The target is a DUF86 domain-containing protein, and the sequence here may be one domain of it. Its binding site is mostly helical, with adjoining loops, and mixes hydrophobic and charged side chains. The binder is a nanobody, numbered sequentially along its chain rather than by an antibody scheme.

Target sequence: MRDNKLYLKDILDAMSAIERFVEGVDFENFKNNDEKSSAVIKKFEIIGEAAKNIPEDIRQMYPDVPWKEMSMFRDKLVHFYFGMKYEIIWATIKDVIPQLKPVIRKILDDLEAGK

Starting nanobody: QVQLVESGGGLVQAGGSLRLSCAVSGRTFSSLSMGWFRQAPGKEREFVAGINSRGGSTYVADSAKGRFTISRDNAKNSVYLQMDSLKPEDTALYYCAAGEFSSRFVLPLEIWFDYWGQGTQVTVSS

In silico complex, binder last:
Amino acid sequence: MRDNKLYLKDILDAMSAIERFVEGVDFENFKNNDEKSSAVIKKFEIIGEAAKNIPEDIRQMYPDVPWKEMSMFRDKLVHFYFGMKYEIIWATIKDVIPQLKPVIRKILDDLEAGK
Amino acid sequence: QVQLVESGGGLVQAGGSLRLSCAVSGRTFSSLSMGWFRQAPGKEREFVAGINSRGGSTYVADSAKGRFTISRDNAKNSVYLQMDSLKPEDTALYYCAAGEFSSRFVLPLEIWFDYWGQGTQVTVSS
Repeated sequence: MRDNKLYLKDILDAMSAIERFVEGVDFENFKNNDEKSSAVIKKFEIIGEAAKNIPEDIRQMYPDVPWKEMSMFRDKLVHFYFGMKYEIIWATIKDVIPQLKPVIRKILDDLEAGK
Repeated sequence: QVQLVESGGGLVQAGGSLRLSCAVSGRTFSSLSMGWFRQAPGKEREFVAGINSRGGSTYVADSAKGRFTISRDNAKNSVYLQMDSLKPEDTALYYCAAGEFSSRFVLPLEIWFDYWGQGTQVTVSS
């Protein structure tokens, strides 16, 4: 019970960190900055590990969240061409994180309120 | 054992239009998200357009936005790419792809597609 909230907080913290890491950064600077891109990739690993620990009953209550894909994202990138993985990561940062983060926040708020 | 068969490629003049089709068998089509990718000779395969399962959200690459439209027909187990205002740089082998993801938060990008067609050639002459 308490561990579920911790994993959700870990996901949210990692998403917030990703947003901070790329604040004011365009794709070319992201791709060419090994320190920044490595830090973002590490945060996606943390998201994936936390998602793996979300219990099945929580996953079934919120089936719109891509729990499986969140847990697989880092592993899916390992087989892509150098450079190609950065386009995939960047698209995820720009088009997924802003939309998914509020949904994860709502789940955490629901669990804290309706416990 | 998903089979994807592209058709509708060919030679077309710049400024013209072409409609690609992809017929899908071997799996329940309505549960598949579909995508179109293209590869020009000597270049990396690139995303063109995607559509999530059951006629969900669509996603179009910047290079094709406003010119290409993806759609699906679950009754015909088919996905389509309408290509308008074609340019010589659109010349490529176009691939249909399928993946078993459904969430609108999963972008229809190459990493999520497990099944691929053989491709259909599109050649745009100037």

All structures and binding effects described here are computed, and none is measured in a laboratory.

The nanobody initially binds through its CDR3 loop. Its Ser103 and Phe105 lie near the target's Asp64 and Pro66, its Leu107 and Leu109 meet the helix running through Ile88 and Val96, and its Ile111 and Trp112 rest against Phe73 and Lys76. Each step mutates the running best, which begins as this design.

The first step pairs Ser103 to Asp with Glu110 to Trp, both in CDR3, and comes out far behind in the prediction. Ser103 had hydrogen-bonded to the backbone of the target's Asp64, and Glu110 had rested on its Phe80. The variant has no reliable placement. Charge repulsion from Asp64 or the bulk of tryptophan could be responsible.

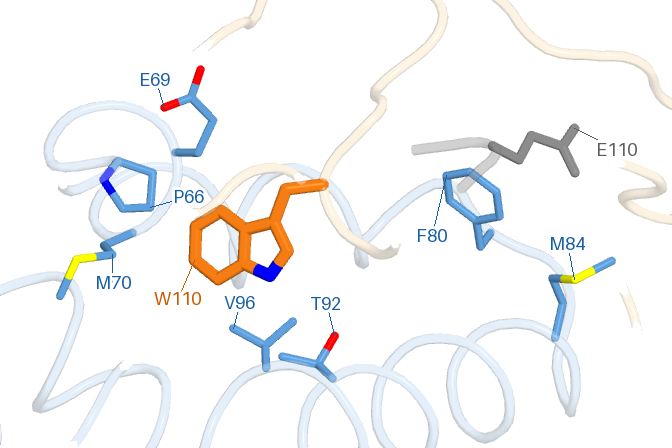
Glu110 to Trp, overlaid on the earlier pose near the target's Phe80 and Met84, with the old side chain gray, the new one orange and target residues blue. The close-ups each come from a single predicted structure, whose polar contacts are dashed; some don't hold up in repeat predictions, and the text doesn't count them.

Ile111 to Ser, on its own, is expected to hurt greatly. The isoleucine had nestled among the target's Phe73, Lys76, Phe80 and Ile88, and without it the model cannot dock the nanobody with confidence. A small polar side chain probably leaves this largely hydrophobic pocket unfilled.

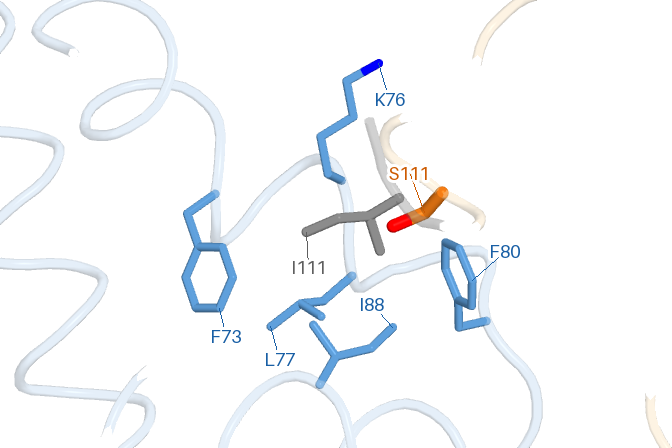
Ile111 to Ser, overlaid on the earlier pose among the target's Phe73, Lys76, Phe80 and Ile88.

Arg104 to Gly leaves the prediction about level, so the starting design stays. The arginine only grazed the target's Gln99, whereas glycine makes a backbone-to-backbone hydrogen bond with its Asp64. Nearby, the binder's Leu107 picks up the target's Pro66 and Glu69 as Val106 lets them go. The arginine side chain appears dispensable.

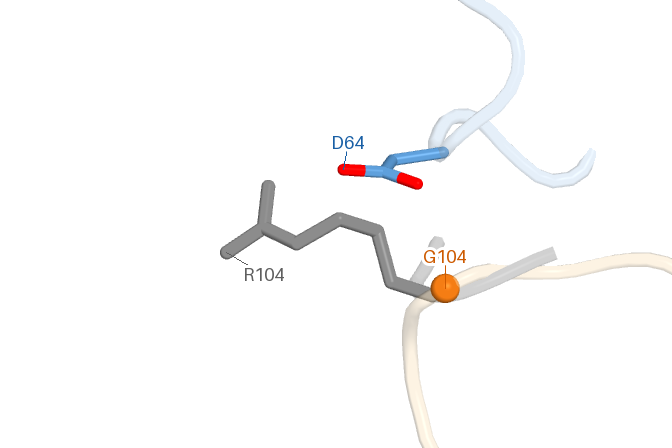
Arg104 to Gly beside the target's Asp64, with the old binder overlaid on the new pose.

Combining Arg104 to Trp with Ile111 to Val is expected to reduce affinity sharply, and the pose becomes uncertain. Tryptophan puts a large ring where arginine hardly met the target, while valine shortens the side chain in the Phe80 pocket. Either could be the cause.

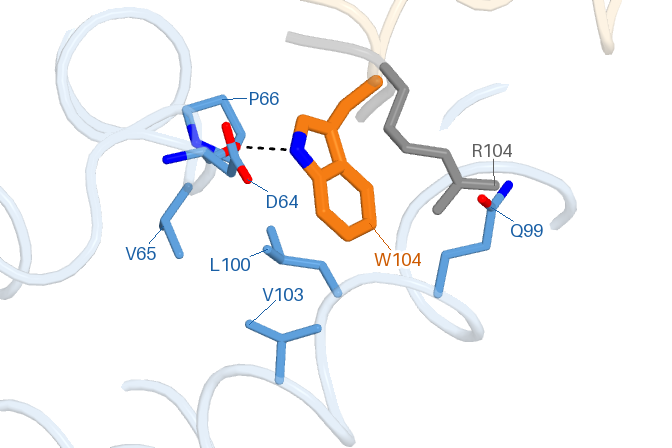
Arg104 to Trp near the target's Asp64, Pro66, Gln99 and Leu100.

Tyr59 to Phe in CDR2, together with Ile111 to Gln, falls far behind in the prediction. The tyrosine, which only brushed the target's Asp95, loses its hydroxyl, and a polar amide replaces isoleucine's hydrophobic contacts. No dependable pose emerges. The serine result makes position 111 the likelier culprit, though this pair cannot prove it.

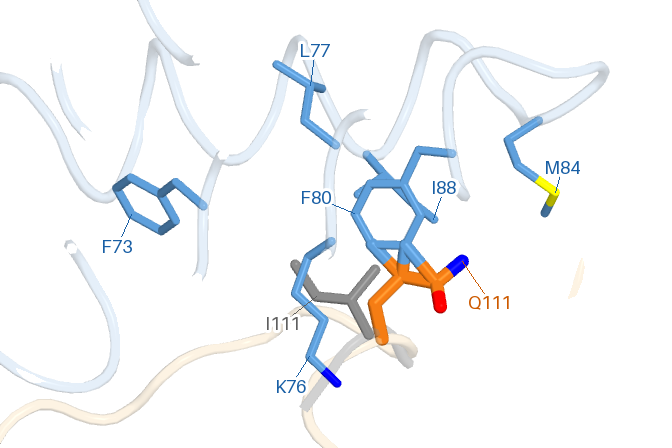
Ile111 to Gln among the target's Phe73, Lys76, Phe80 and Ile88.

Next, Tyr59 to Asp with Leu109 to Phe is expected to hurt badly. Leu109 had leaned on the target's Ile88, but the variant finds no convincing position. Phenylalanine may crowd that helix, or the new aspartate may be repelled by the target's Asp95.

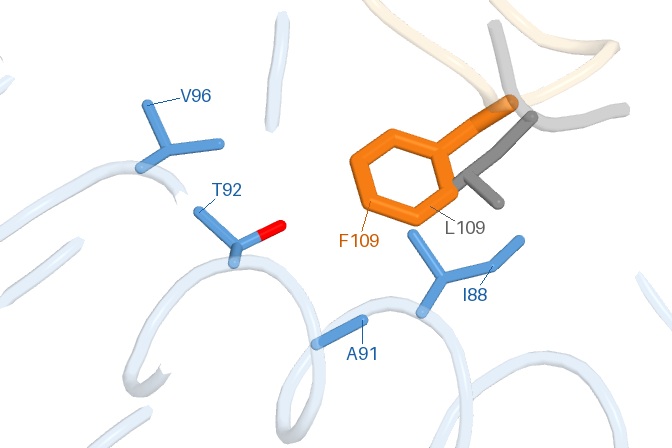
Leu109 to Phe beside the target's Ile88, Ala91, Thr92 and Val96.

Arg104 to Asp with Leu109 to Val comes out ahead in the prediction and becomes the running best. The pose shifts, and valine touches the target's Ala91 and Thr92 as well as Ile88, suggesting that a shorter side chain sits more snugly on the helix. Asp104 lies against the target's Asp64 and bonds to it backbone to backbone, despite their like charges. The binder's Tyr59 now reaches the target's Gln99, and its framework residue Glu44 meets Glu87, while Val106 leaves Pro66 and Glu69. Neither mutation can be credited alone.

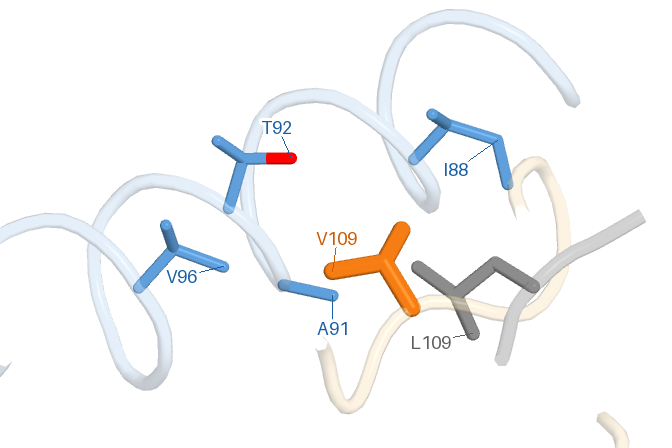
Leu109 to Val beside the target's Ile88, Ala91, Thr92 and Val96.

Ser103 to Gly makes no real difference to predicted binding and is not kept. In the shifted pose, serine rests on the target's Pro66, while glycine only skims the loop from Pro63 to Pro66. The serine side chain seems to contribute little here.

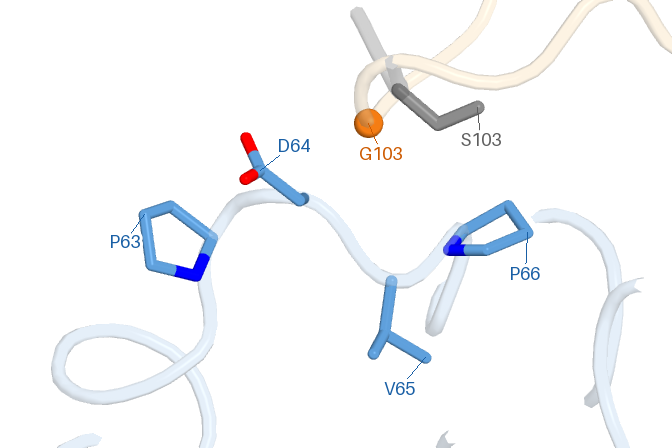
Ser103 to Gly along the target's Pro63, Asp64, Val65 and Pro66.

Ser33 to Thr in CDR1, paired with Glu110 to Ser, is expected to enhance affinity, and both are carried forward. Position 33 makes no lasting target contact before or after. Glu110 has none in this pose either, and its replacement just grazes the target's Ile88. The contacts do not explain the gain.

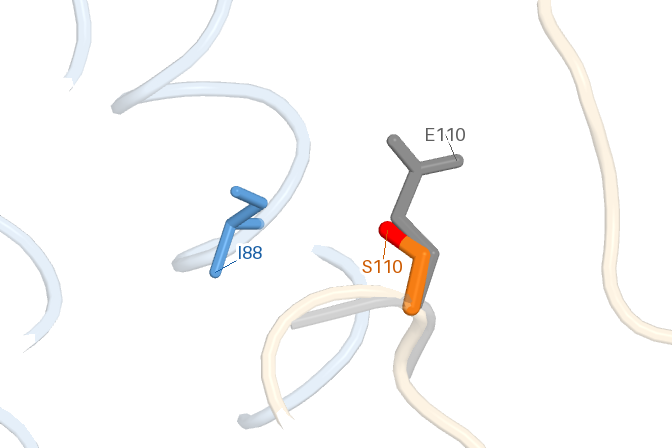
Glu110 to Ser near the target's Ile88.

Phe105 to Met is expected to help and joins the running best. Methionine covers the same target residues as the ring did: Pro66, Gln99 and Leu100. The new contacts are elsewhere, as the binder's Tyr59 settles against the target's Asp95 with a hydrogen bond, and the Val106 backbone bonds to Gln99. A flexible hydrophobic side chain may let its neighbors seat better.

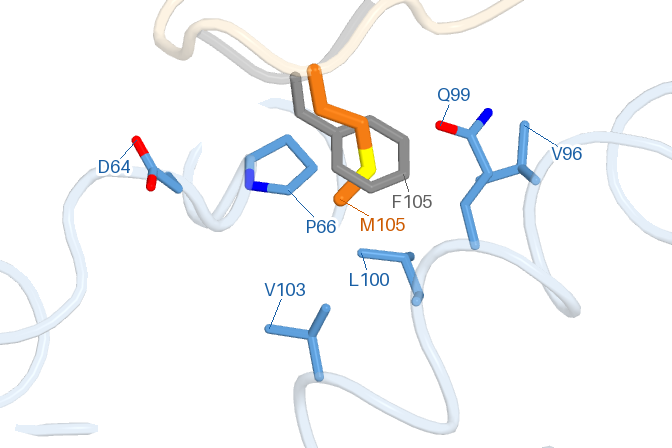
Phe105 to Met among the target's Pro66, Gln99 and Leu100.

Ser103 to Val with Ile111 to Tyr lands far behind in the prediction, with no trustworthy pose. In the running best, Ser103 again hydrogen-bonds to the target's Asp64 backbone, and Ile111 sits on its Phe80 and Ile88. Branched valine may fit poorly against the loop, and tyrosine may be too large for the pocket.

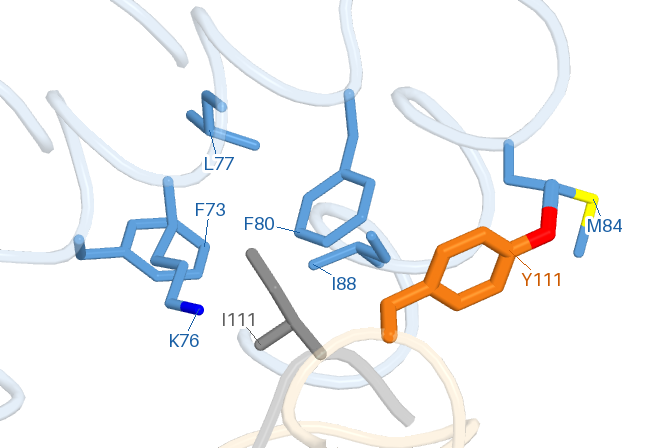
Ile111 to Tyr among the target's Phe73, Lys76, Phe80 and Ile88.

Trp112 to Phe is expected to reduce affinity. Tryptophan spans the target's Glu69, Met72, Phe73 and Lys76, but the smaller ring keeps only Glu69 and Phe73. The binder's Val109 also loses the target's Ile88, and a new backbone hydrogen bond from the binder's Glu100 to Lys68 does not compensate. This stretch of helix appears to suit the broader ring.

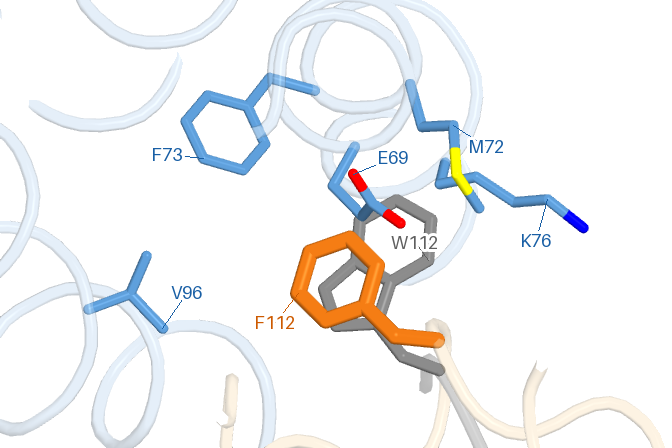
Trp112 to Phe against the target's Glu69, Met72, Phe73 and Lys76.

Ser102 to Arg with Ser103 to Pro is expected to hurt severely. Ser102 had rested on the target's Lys68 and hydrogen-bonded to Glu69 through both backbone and side chain, while Ser103 held Asp64. The model now has no firm placement. Arginine may be too long for this close approach, and proline may distort the loop.

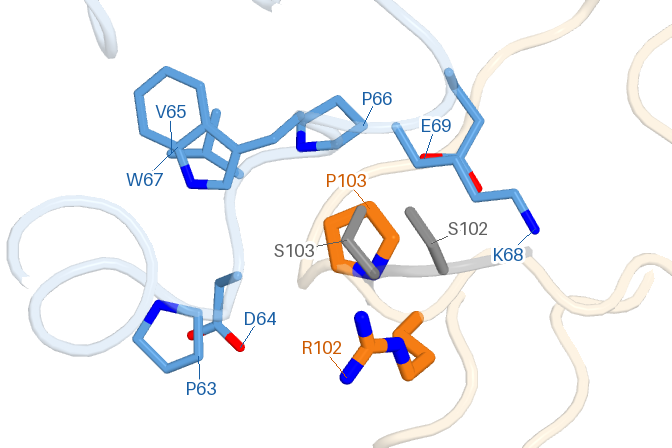
Ser102 to Arg and Ser103 to Pro along the target's Asp64, Pro66, Lys68 and Glu69.

With Leu107 to Pro and Pro108 to Gln, the design comes out far behind in the prediction and its pose is unresolved. Leu107 had covered the target's Pro66, Glu69 and Val96, and Pro108 had lain against Asp95. Moving the proline probably reshapes CDR3, besides removing leucine's hydrophobic reach.

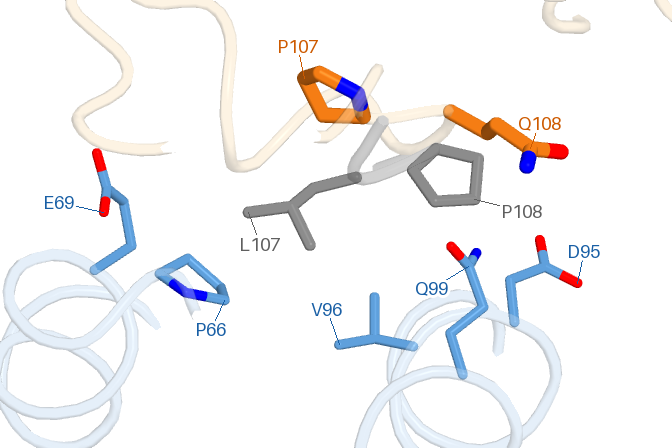
Leu107 to Pro and Pro108 to Gln near the target's Pro66, Glu69, Asp95 and Val96.

Tyr59 to Leu with Glu100 to Asp is expected to hurt. Leucine gives up tyrosine's hydrogen bond and packing with the target's Asp95, keeping just a light touch on Gln99. Position 100 only brushes the target's Glu69 in either form, so the lost tyrosine contacts are the more plausible explanation.

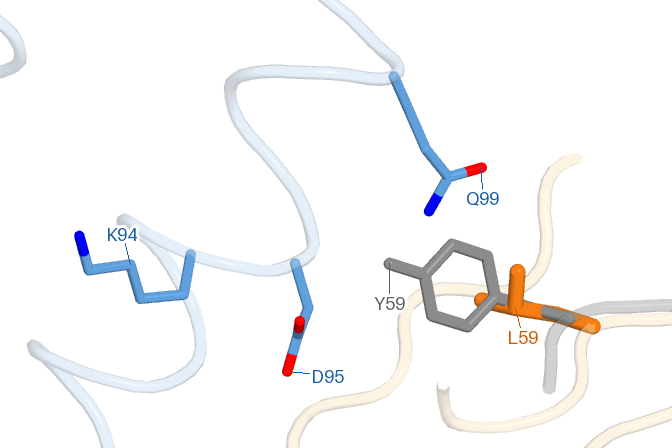
Tyr59 to Leu near the target's Lys94, Asp95 and Gln99.

Phe101 to Trp alongside Ile111 to Gly is expected to reduce affinity greatly. Either ring at 101 scarcely meets the target's Glu69. Glycine, however, loses isoleucine's hold on Phe80 and Ile88, merely grazing Lys76 and Ile88, and the binder's Tyr59 stops packing against Asp95. An emptied pocket would fit the earlier results at 111.

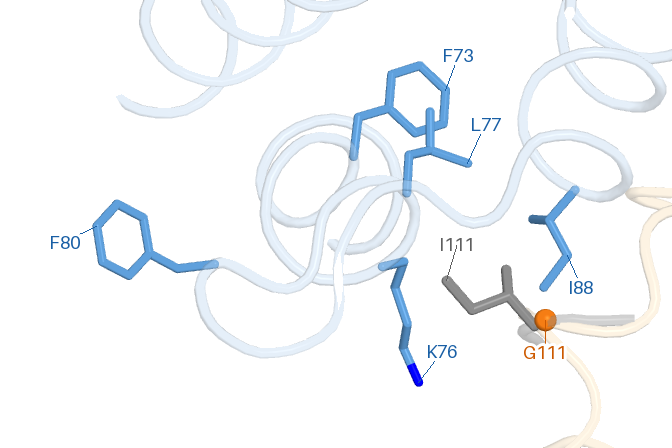
Ile111 to Gly among the target's Lys76, Phe80 and Ile88.

Glu100 to His with Ser102 to Ile finishes far behind in the prediction. Histidine stays as peripheral as glutamate was, but isoleucine loses serine's hydrogen bonds to the target's Glu69 and makes only faint contact with it and Lys68. Losing that small polar partner probably matters more.

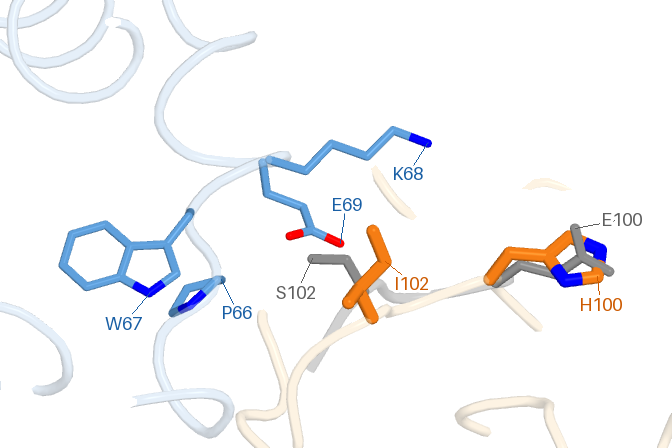
Glu100 to His and Ser102 to Ile near the target's Lys68 and Glu69.

The best design overall carries Ser33 to Thr, Arg104 to Asp, Phe105 to Met, Leu109 to Val and Glu110 to Ser. It comes out far ahead of the start in the prediction, with a confidently modelled interface.

Final nanobody: QVQLVESGGGLVQAGGSLRLSCAVSGRTFSSLTMGWFRQAPGKEREFVAGINSRGGSTYVADSAKGRFTISRDNAKNSVYLQMDSLKPEDTALYYCAAGEFSSDMVLPVSIWFDYWGQGTQVTVSS

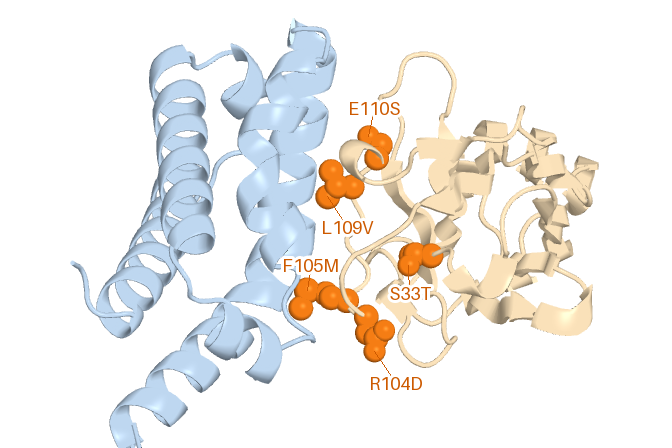
The final complex, with the target pale blue, the binder pale orange and side chains that differ from the start as orange spheres.

For this target, the predictions favor a CDR3 with well-fitted hydrophobic side chains: isoleucine at 111 against the target's Phe80 and Ile88, tryptophan at 112 across Glu69 to Lys76, and methionine at 105 by Pro66 and Leu100. On the evidence of paired mutations, they also favor compact valine at 109, the Leu107 and Pro108 pair, serine at 102 for the target's Glu69, and tyrosine at 59 for its Asp95. Position 103 does best when small, and 104 need not be arginine.

The predictions argue most firmly against replacing Ile111 or shrinking Trp112. Larger side chains at 102, 103 and 109 and a relocated proline also look worth avoiding, though each was tried only alongside another mutation.